The target was a DUF968 domain-containing protein from Hyphomicrobiales. Its binding site combined a largely nonpolar helical surface with neighbouring loops rich in arginine and lysine.

Target sequence: MGFAVNRPSTAFSLSPTDRKRPAKKDADYLKWLHELPCVVTGVRPVDPAHVSYADPRYGKRERGKSEKADDRWAVPLCRAEHDKQHSMDERAYWQSVGIDPLQVALAIYGVKGDNTMAEIIIRNARQKP

Starting design, a 69-residue minibinder: QEEEEEEEEEELLEELEDEAFDGFQKGFRAALKFLRKNNGGNLGEIVRIVLELHFEAMEQFFEEFAKLQ

Co-folded model of the target and the binder:
């Protein structure tokens, strides 16, 4: 009843058509990401890397080029990989390393604070073909 | 004024979508907590299976929600 399911499909837009909601912050999550290994290389230290492109599979809306996504969509990357990602198209970067960063973010955000589970999730993501 | 009300409604809709997202994440976290507590064996494979189910459920939910529009 409190769910406005009759609204147009704009709720799941893949384009940057909805700029009203500010990005959601979760500083504790970002701080915690520094305790994890790089999702691509397995090395430490890491910085949070926000993924900005849309994904209707999970209700993710696109953010602009200079806007960060919600913190829940950040994954841990070492400096070298973070710099590489910033030097090229975001989708192309993740495709080149063979990792779906949104699935990683969903999984590790869901286990926020559990380093053992997060490290299992990250190791599994690095082993994907 | 009317545009402001439409913008407030879109913000509310996005918040409700975020609540659905949070519900899925809570369920996922509970399932993993249960499995970690009750499974000492191939935890990595079980986590992979649960993640695949979790991803599929979210995808189906948002796909079906879009169809109801």
């Amino acid at each position: 009843m409190g769910f406005a399911v009759n609204r147009p499909s704009t709720a799941f837009s893949l384009s940057p058509t909805d700029r009203k909601r500010p990005a959601k912050k979760d500083a504790d999550y970002l701080k915690w990401l520094h305790e994890l290994p790089c999702v691509v290389t397995g090395v430490r230290p890491v910085d949070p890397a926000h993924v900005s492109y849309a994904d209707p599979r999970y209700g993710k809306r696109e953010r602009g080029k200079s806007e960060k996504a919600d913190d829940r969509w950040a994954v841990p990357l070492c400096r070298a990989e973070h710099d590489k990602q910033h030097s090229m198209d975001e989708r192309a970067y993740w495709q080149s390393v063979g990792i779906d960063p949104l699935q990683v973010a969903l999984a590790i955000y869901g286990v926020k604070g559990d380093n053992t589970m997060a490290e299992i999730i990250i190791r599994n993501a690095r082993q994907k073909p | 004024q009317e545009e402001e009300e439409e913008e407030e409604e879109e913000e509310l809709l996005e918040e409700l979508e975020d609540e659905a997202f949070d519900g899925f994440q809570k369920g996922f976290r509970a399932a993993l907590k249960f499995l970690r507590k009750n499974n000492g064996g191939n935890l990595g494979e079980i986590v992979r299976i649960v993640l695949e189910l979790h991803f599929e459920a979210m995808e189906q939910f948002f796909e079906e929600f879009a169809k109801l529009q």

Two binder helices formed the starting interface. On helix 1, E14, E17 and D18 paired with basic target loops, while F21 and F28 made nonpolar contacts. Helix 2 laid F55, M58 and F62 around target Y58. All structures and effects described here were predicted by a model, and none was checked by experiment. Residues belong to the binder unless labelled as the target's.

## Design 1: F55N/F65M

F55N/F65M was predicted to weaken binding greatly relative to the start, the first working design. F55 had rested against target Y58, Q103 and L106, which the smaller, polar asparagine only grazed, and the binder shifted. Position 65 had no lasting contact before or after, so lost packing at 55 was the likelier cause.

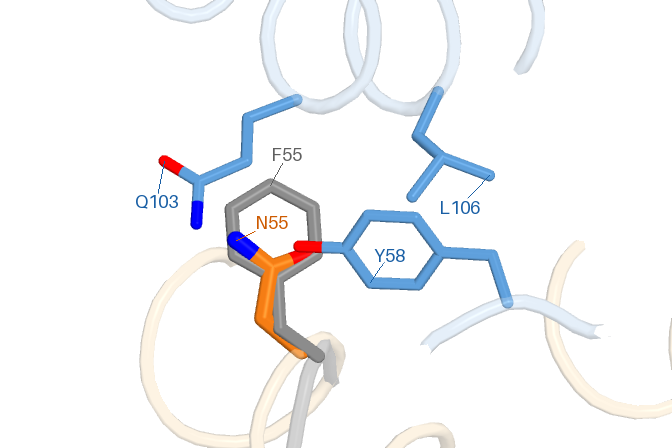
F55N beside target Y58, Q103 and L106, with the old side chain in gray, the new one in orange and target residues in blue. Throughout, dashed lines are the polar contacts of just the one model drawn; some don't hold up in repeat predictions, and the text doesn't count them.

## Design 2: F55N/F65I

The predicted effect of F55N/F65I was negative. N55 again scarcely reached the phenylalanine's former partners, but I65 settled against target F12. Only position 65 differed from design 1, so this added nonpolar contact may explain the milder loss.

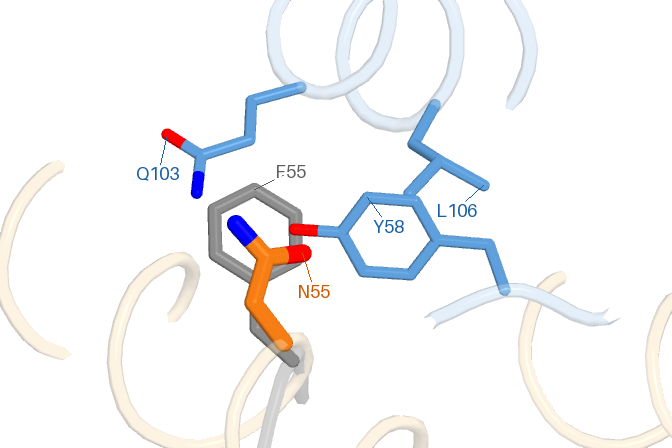
F55N with target Y58, Q103 and L106.

## Design 3: E17Q/F21I/F62E

With E17Q/F21I/F62E, the design was much less likely to bind, by the model. Q17 replaced a salt bridge to target R61 with a hydrogen bond. F21 had covered target R72, W73 and L106, whereas I21 met only target G59 as the binder moved. E62 lost the packing against target R57, Y58 and G59. Any of these losses could have contributed.

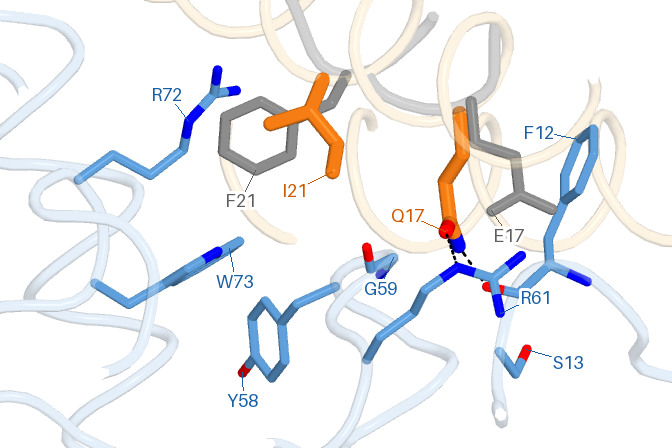
F21I and E17Q near target G59, R61, R72 and W73.

## Design 4: F55N/F62E

F55N/F62E was expected to hurt badly. N55 hydrogen-bonded to target Y58 and Q103, but E62 only brushed target P56 and R57. The binder repositioned, and E14 and E17 lost salt bridges. The new polar contacts apparently could not replace two aromatic rings.

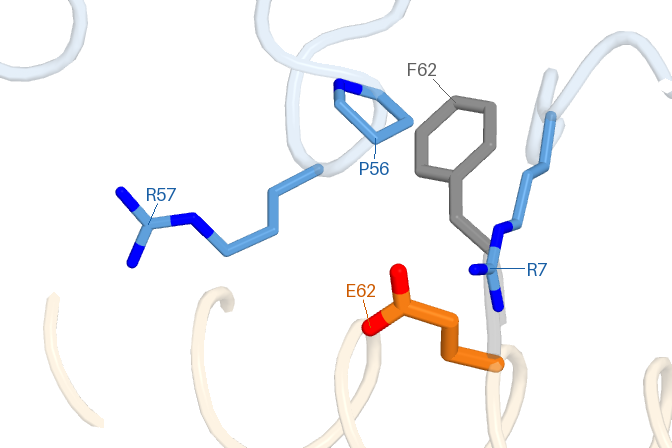
F62E near target R7, P56 and R57, with the old binder laid onto the new pose.

## Design 5: E11S/L51F

E11S/L51F was predicted to weaken binding. S11 gave up a marginal contact with target K20. On helix 2, F51 kept the leucine's contact with target A107 and also reached target Q103. The contacts did not explain the loss, but more packing was evidently no guarantee of improvement.

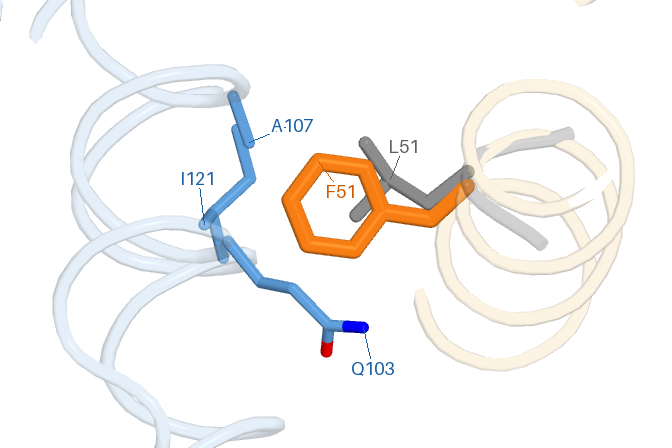
L51F with target Q103, A107 and I121.

## Design 6: E10Q/E15A/E17F

For E10Q/E15A/E17F, the predicted effect was negative. Q10 gained a hydrogen bond to the backbone of target A11, and position 15 stayed free. F17 traded the salt bridge with target R61 for contact with target F12. Removing three acidic side chains may have made helix 1 a poorer match for the basic loops.

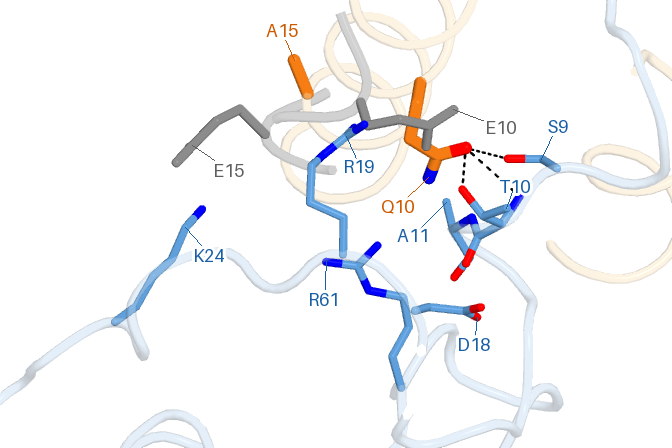
E10Q and E15A near target A11, R19, K24 and R61.

## Design 7: D18Q/F21W/F55W

By the model, D18Q/F21W/F55W made binding far less likely. The binder could not be placed reliably, leaving its new contacts unknown. D18 had formed salt bridges with target R21, K24 and R72, which neutral glutamine cannot do. Two interface rings grew at the same time, so no one change could be blamed.

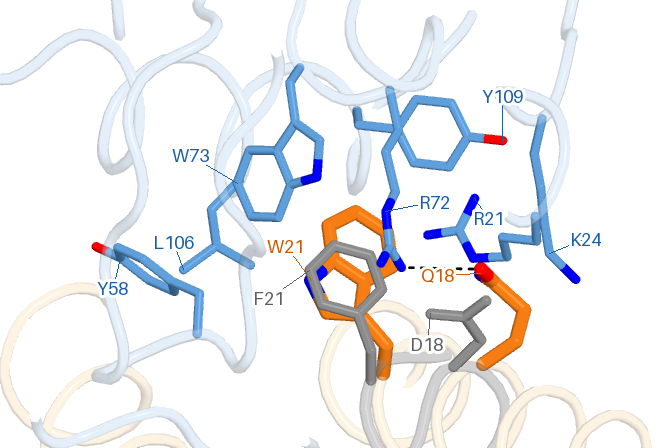
F21W and D18Q with target R21, K24, R72, W73 and L106.

## Design 8: F55N/F62M/F65I

F55N/F62M/F65I was expected to hurt. In a shifted pose, N55 skimmed target Y58 and Q103, and I65 hardly reached target R7. M62 lay against target F12 and P56 instead of the R57 to G59 stretch. Adding methionine to the changes of design 2 thus did not rescue them.

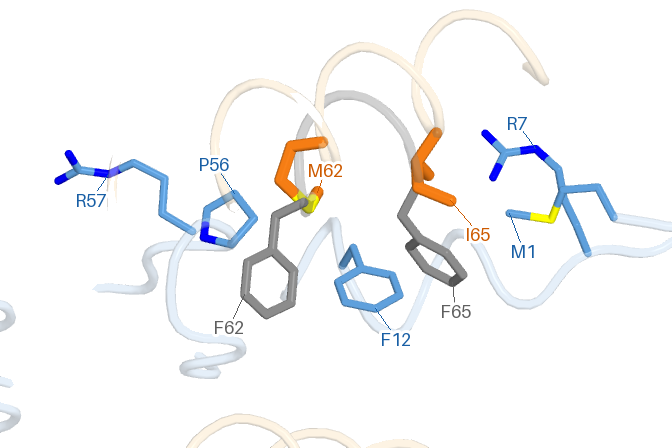
F62M and F65I near target R7, F12, P56 and R57, with the old binder superimposed on the new pose.

## Design 9: M58N/F65W

The predicted effect of M58N/F65W was roughly neutral, and the start remained the working design. N58 lost the methionine's packing against target Y58 and L106, while W65 just reached target F12. As the binder moved, E17 exchanged its salt bridge for contact with target G59 and K60, and L13 met target R61. Gains and losses may have cancelled.

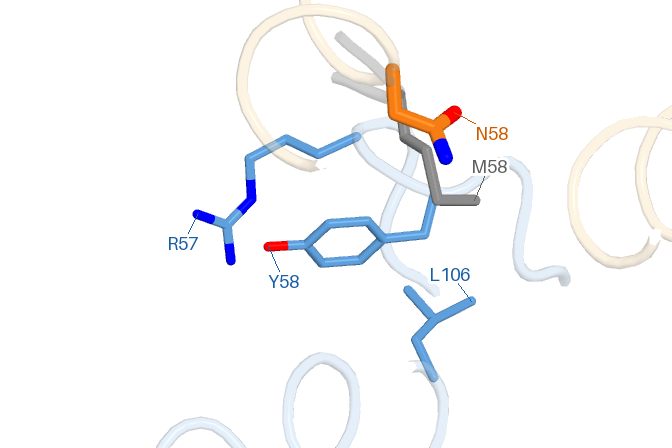
M58N with target R57, Y58 and L106.

## Design 10: L13Y/F55M/F61L

L13Y/F55M/F61L was predicted to weaken binding. Y13 found target R61, but the pose changed and E17 lost its salt bridge to that arginine. M55 retained target Y58 and Q103 but not L106, and position 61 stayed off the interface. A flexible methionine may have filled the site less well than a ring.

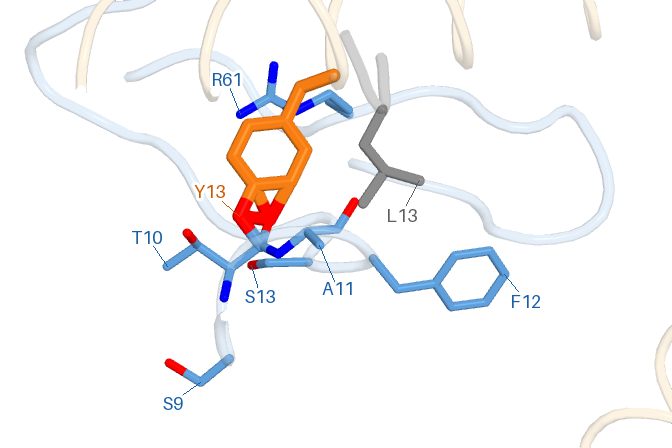
L13Y near target F12 and R61, with the old binder laid onto the new pose.

## Design 11: D18T/G44Y/F55Y

D18T/G44Y/F55Y had a strongly negative predicted effect. T18 still touched target K24 but lost the aspartate's salt bridges. Y44 pressed against target I120, which glycine had only approached. Y55 kept the old ring's partners and added a hydrogen bond to the backbone of target Q103. Lost charge at 18 or new bulk at 44 could have displaced the binder.

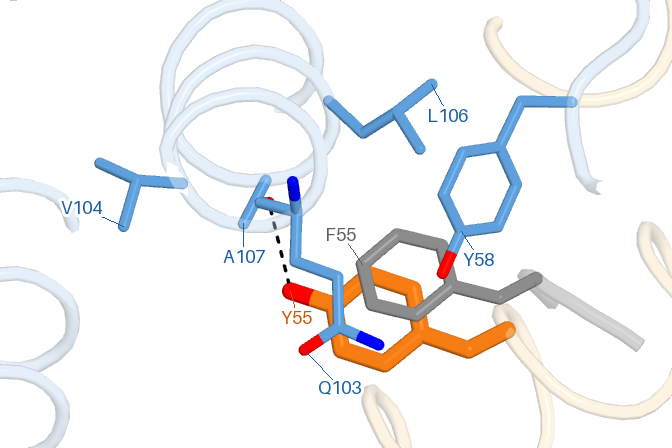
F55Y with target Y58, Q103, L106 and A107.

## Design 12: K33N/L51N

K33N/L51N was predicted to strengthen binding, and both changes entered the working design. Position 33 had no stable contact in either form. L51 had sat against target A107, while N51 only grazed target A107 and I121, and F55 now reached that alanine. Asparagine may have left the ring room to settle, although K33N also removed a positive charge from a binder facing a basic site.

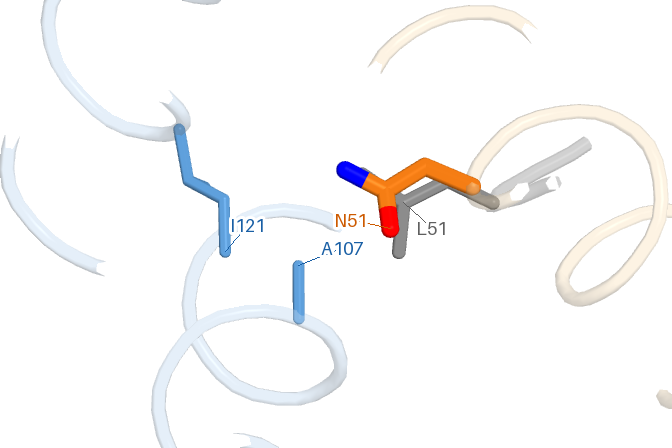
L51N with target A107 and I121.

## Design 13: F21I/F62E

Against the new working design, F21I/F62E was expected to hurt greatly. I21 lost target W73 and only brushed target R72 and L106. E62 stayed against target R57, Y58 and G59, yet the binder moved, separating F55 from target A107. The short, branched isoleucine probably could not span the surface that a ring had covered.

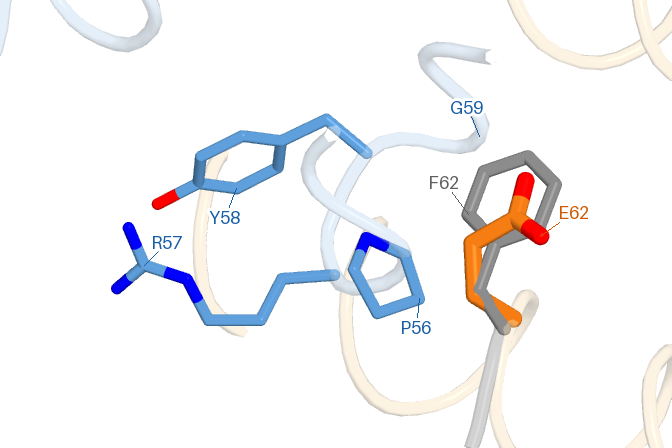
F62E with target P56, R57, Y58 and G59.

## Design 14: F21I/F62E/F65V

F21I/F62E/F65V left the design far less likely to bind, by the model. No dependable arrangement of the complex emerged. F65 had made no persistent target contact, but the rings at 21 and 62 had held each helix against target loops, and losing both was again a plausible cause.

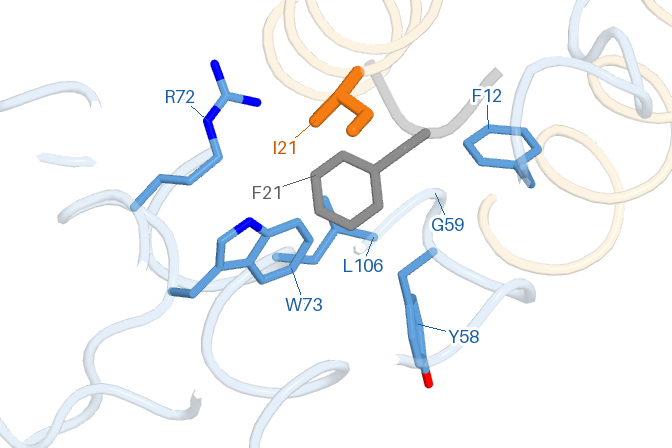
F21I with target Y58, R72, W73 and L106.

## Design 15: F61I/F65V

F61I/F65V was predicted to weaken binding sharply. Neither position engaged the target steadily, before or after. Nevertheless the binder shifted, with F55 leaving target A107 and M58 leaving target L106. Isoleucine and valine branch near the backbone and suit helices relatively poorly, so they may have disturbed helix 2.

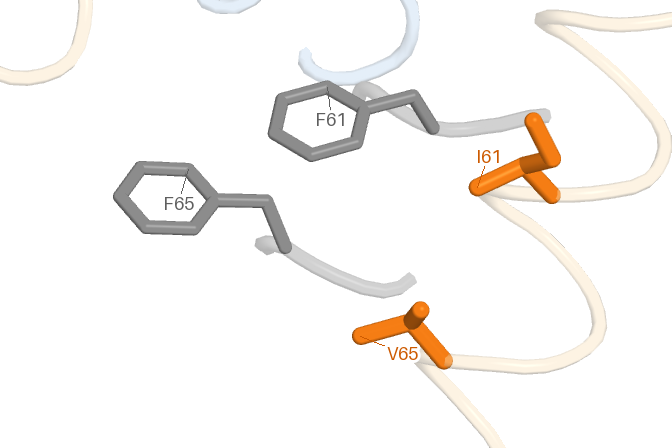
F65V and F61I, with the old binder laid onto the new pose and no target residue close enough to draw.

## Design 16: E3L/F61I

The predicted effect of E3L/F61I was strongly negative. Both positions remained out of regular contact with the target, so the interface offered no explanation. F61I was shared with design 15, suggesting that F61 supported the binder's own fold, though it was never changed alone.

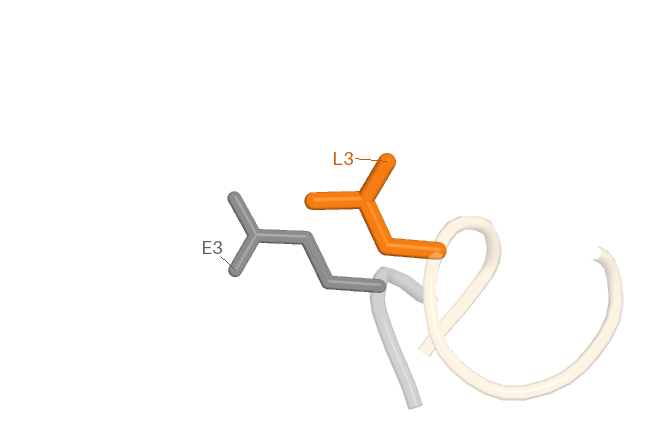
E3L, with no target residue near enough to be shown.

## Design 17: F21W/F28Y/M58I

F21W/F28Y/M58I was expected to help, and all three changes joined the working design. W21 presented a broader ring to the same target residues, R72, W73 and L106. Y28 kept target A107 and G110 and added target V111, while I58 preserved the packing on target Y58 and L106. The pose adjusted, bringing Q25 onto target Y109 and breaking the salt bridge from D18 to target R72. Fuller aromatic coverage may have outweighed that loss, but the credit belonged to the set.

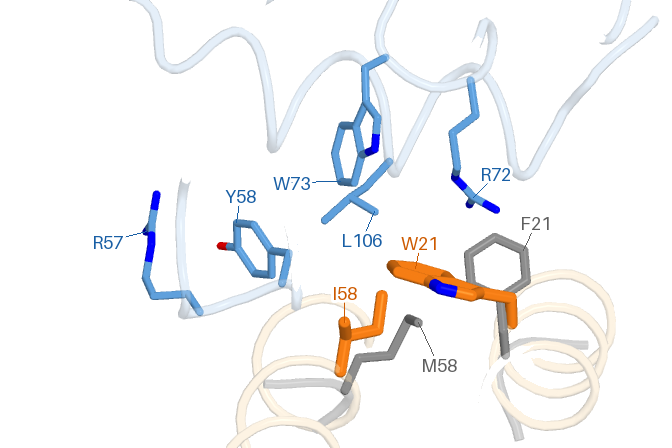
F21W and M58I near target Y58, R72, W73 and L106, with the old binder superimposed on the new pose.

## Design 18: W21I/V47A/Q60K

Compared with this working design, W21I/V47A/Q60K was less likely to bind, by the model. I21 held on to target R72 but lost target W73 and L106. A47 scarcely reached target I120, where valine had fitted closely, and position 60 stayed unengaged. New salt bridges from E10 and E14 to target R61 and R63 apparently did not repay the lost packing.

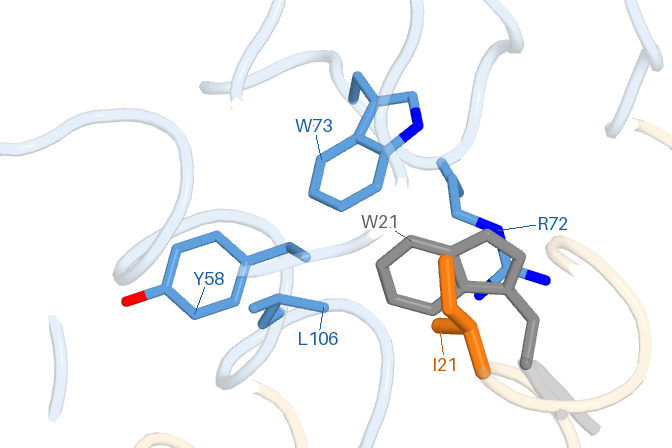
W21I with target Y58, R72, W73 and L106.

## Design 19: E9R/Y28F/F55N

E9R/Y28F/F55N was predicted to weaken binding substantially. Position 9 remained clear of the interface, and in a shifted pose F28 exchanged target G110 for target I121. N55 kept target Q103 but lost target L106 and A107. That loss echoed the earlier F55N designs, although the other changes could also have mattered.

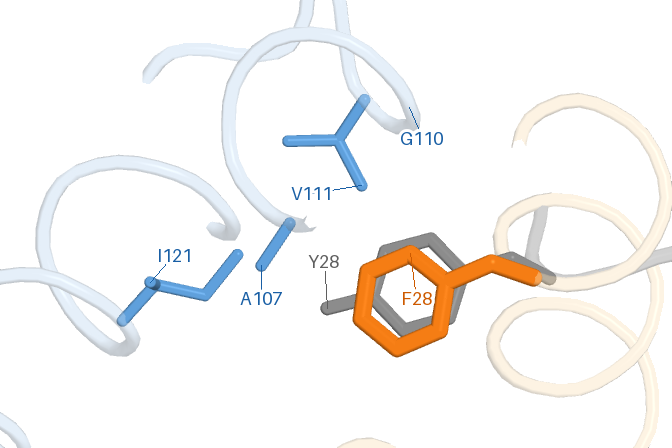
Y28F with target A107, G110, V111 and I121.

## What this target wants from a binder

Design 17 was the best overall. It carried F21W/F28Y/K33N/L51N/M58I, had a confidently predicted interface, and was far more likely to bind than the start, by the model.

Final sequence: QEEEEEEEEEELLEELEDEAWDGFQKGYRAALNFLRKNNGGNLGEIVRIVNELHFEAIEQFFEEFAKLQ

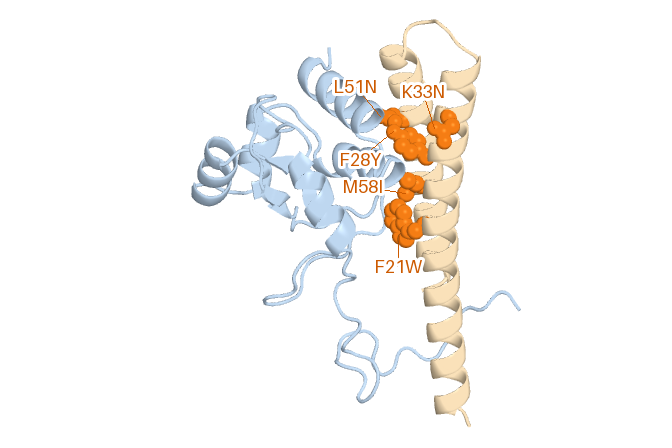
The final complex, with the target in pale blue, the binder in pale orange and side chains that differ from the start as orange spheres.

Because changes always came in groups, preferences at single positions remained inferences. The predictions favored an aromatic core: tryptophan or phenylalanine at 21 against target R72, W73 and L106, a ring such as tyrosine at 28 over target A107, G110 and V111, and phenylalanine at both 55, against target Q103, L106 and A107, and 62, against target Y58 and G59. Aliphatic L32, L43 and V47 covered target M117 and I120. Position 58 appeared more tolerant, and 51 did not need a nonpolar side chain.

Around that core, the predictions favored complementary charge, with acidic E14, E17 and D18 facing target R21, R61 and K24, and R36 pairing with target D114. They disfavored designs that stripped charge from 17 or 18, put isoleucine at 21, asparagine at 55 or glutamate at 62, or replaced F61 with a smaller side chain, even though it made no lasting contact with the target.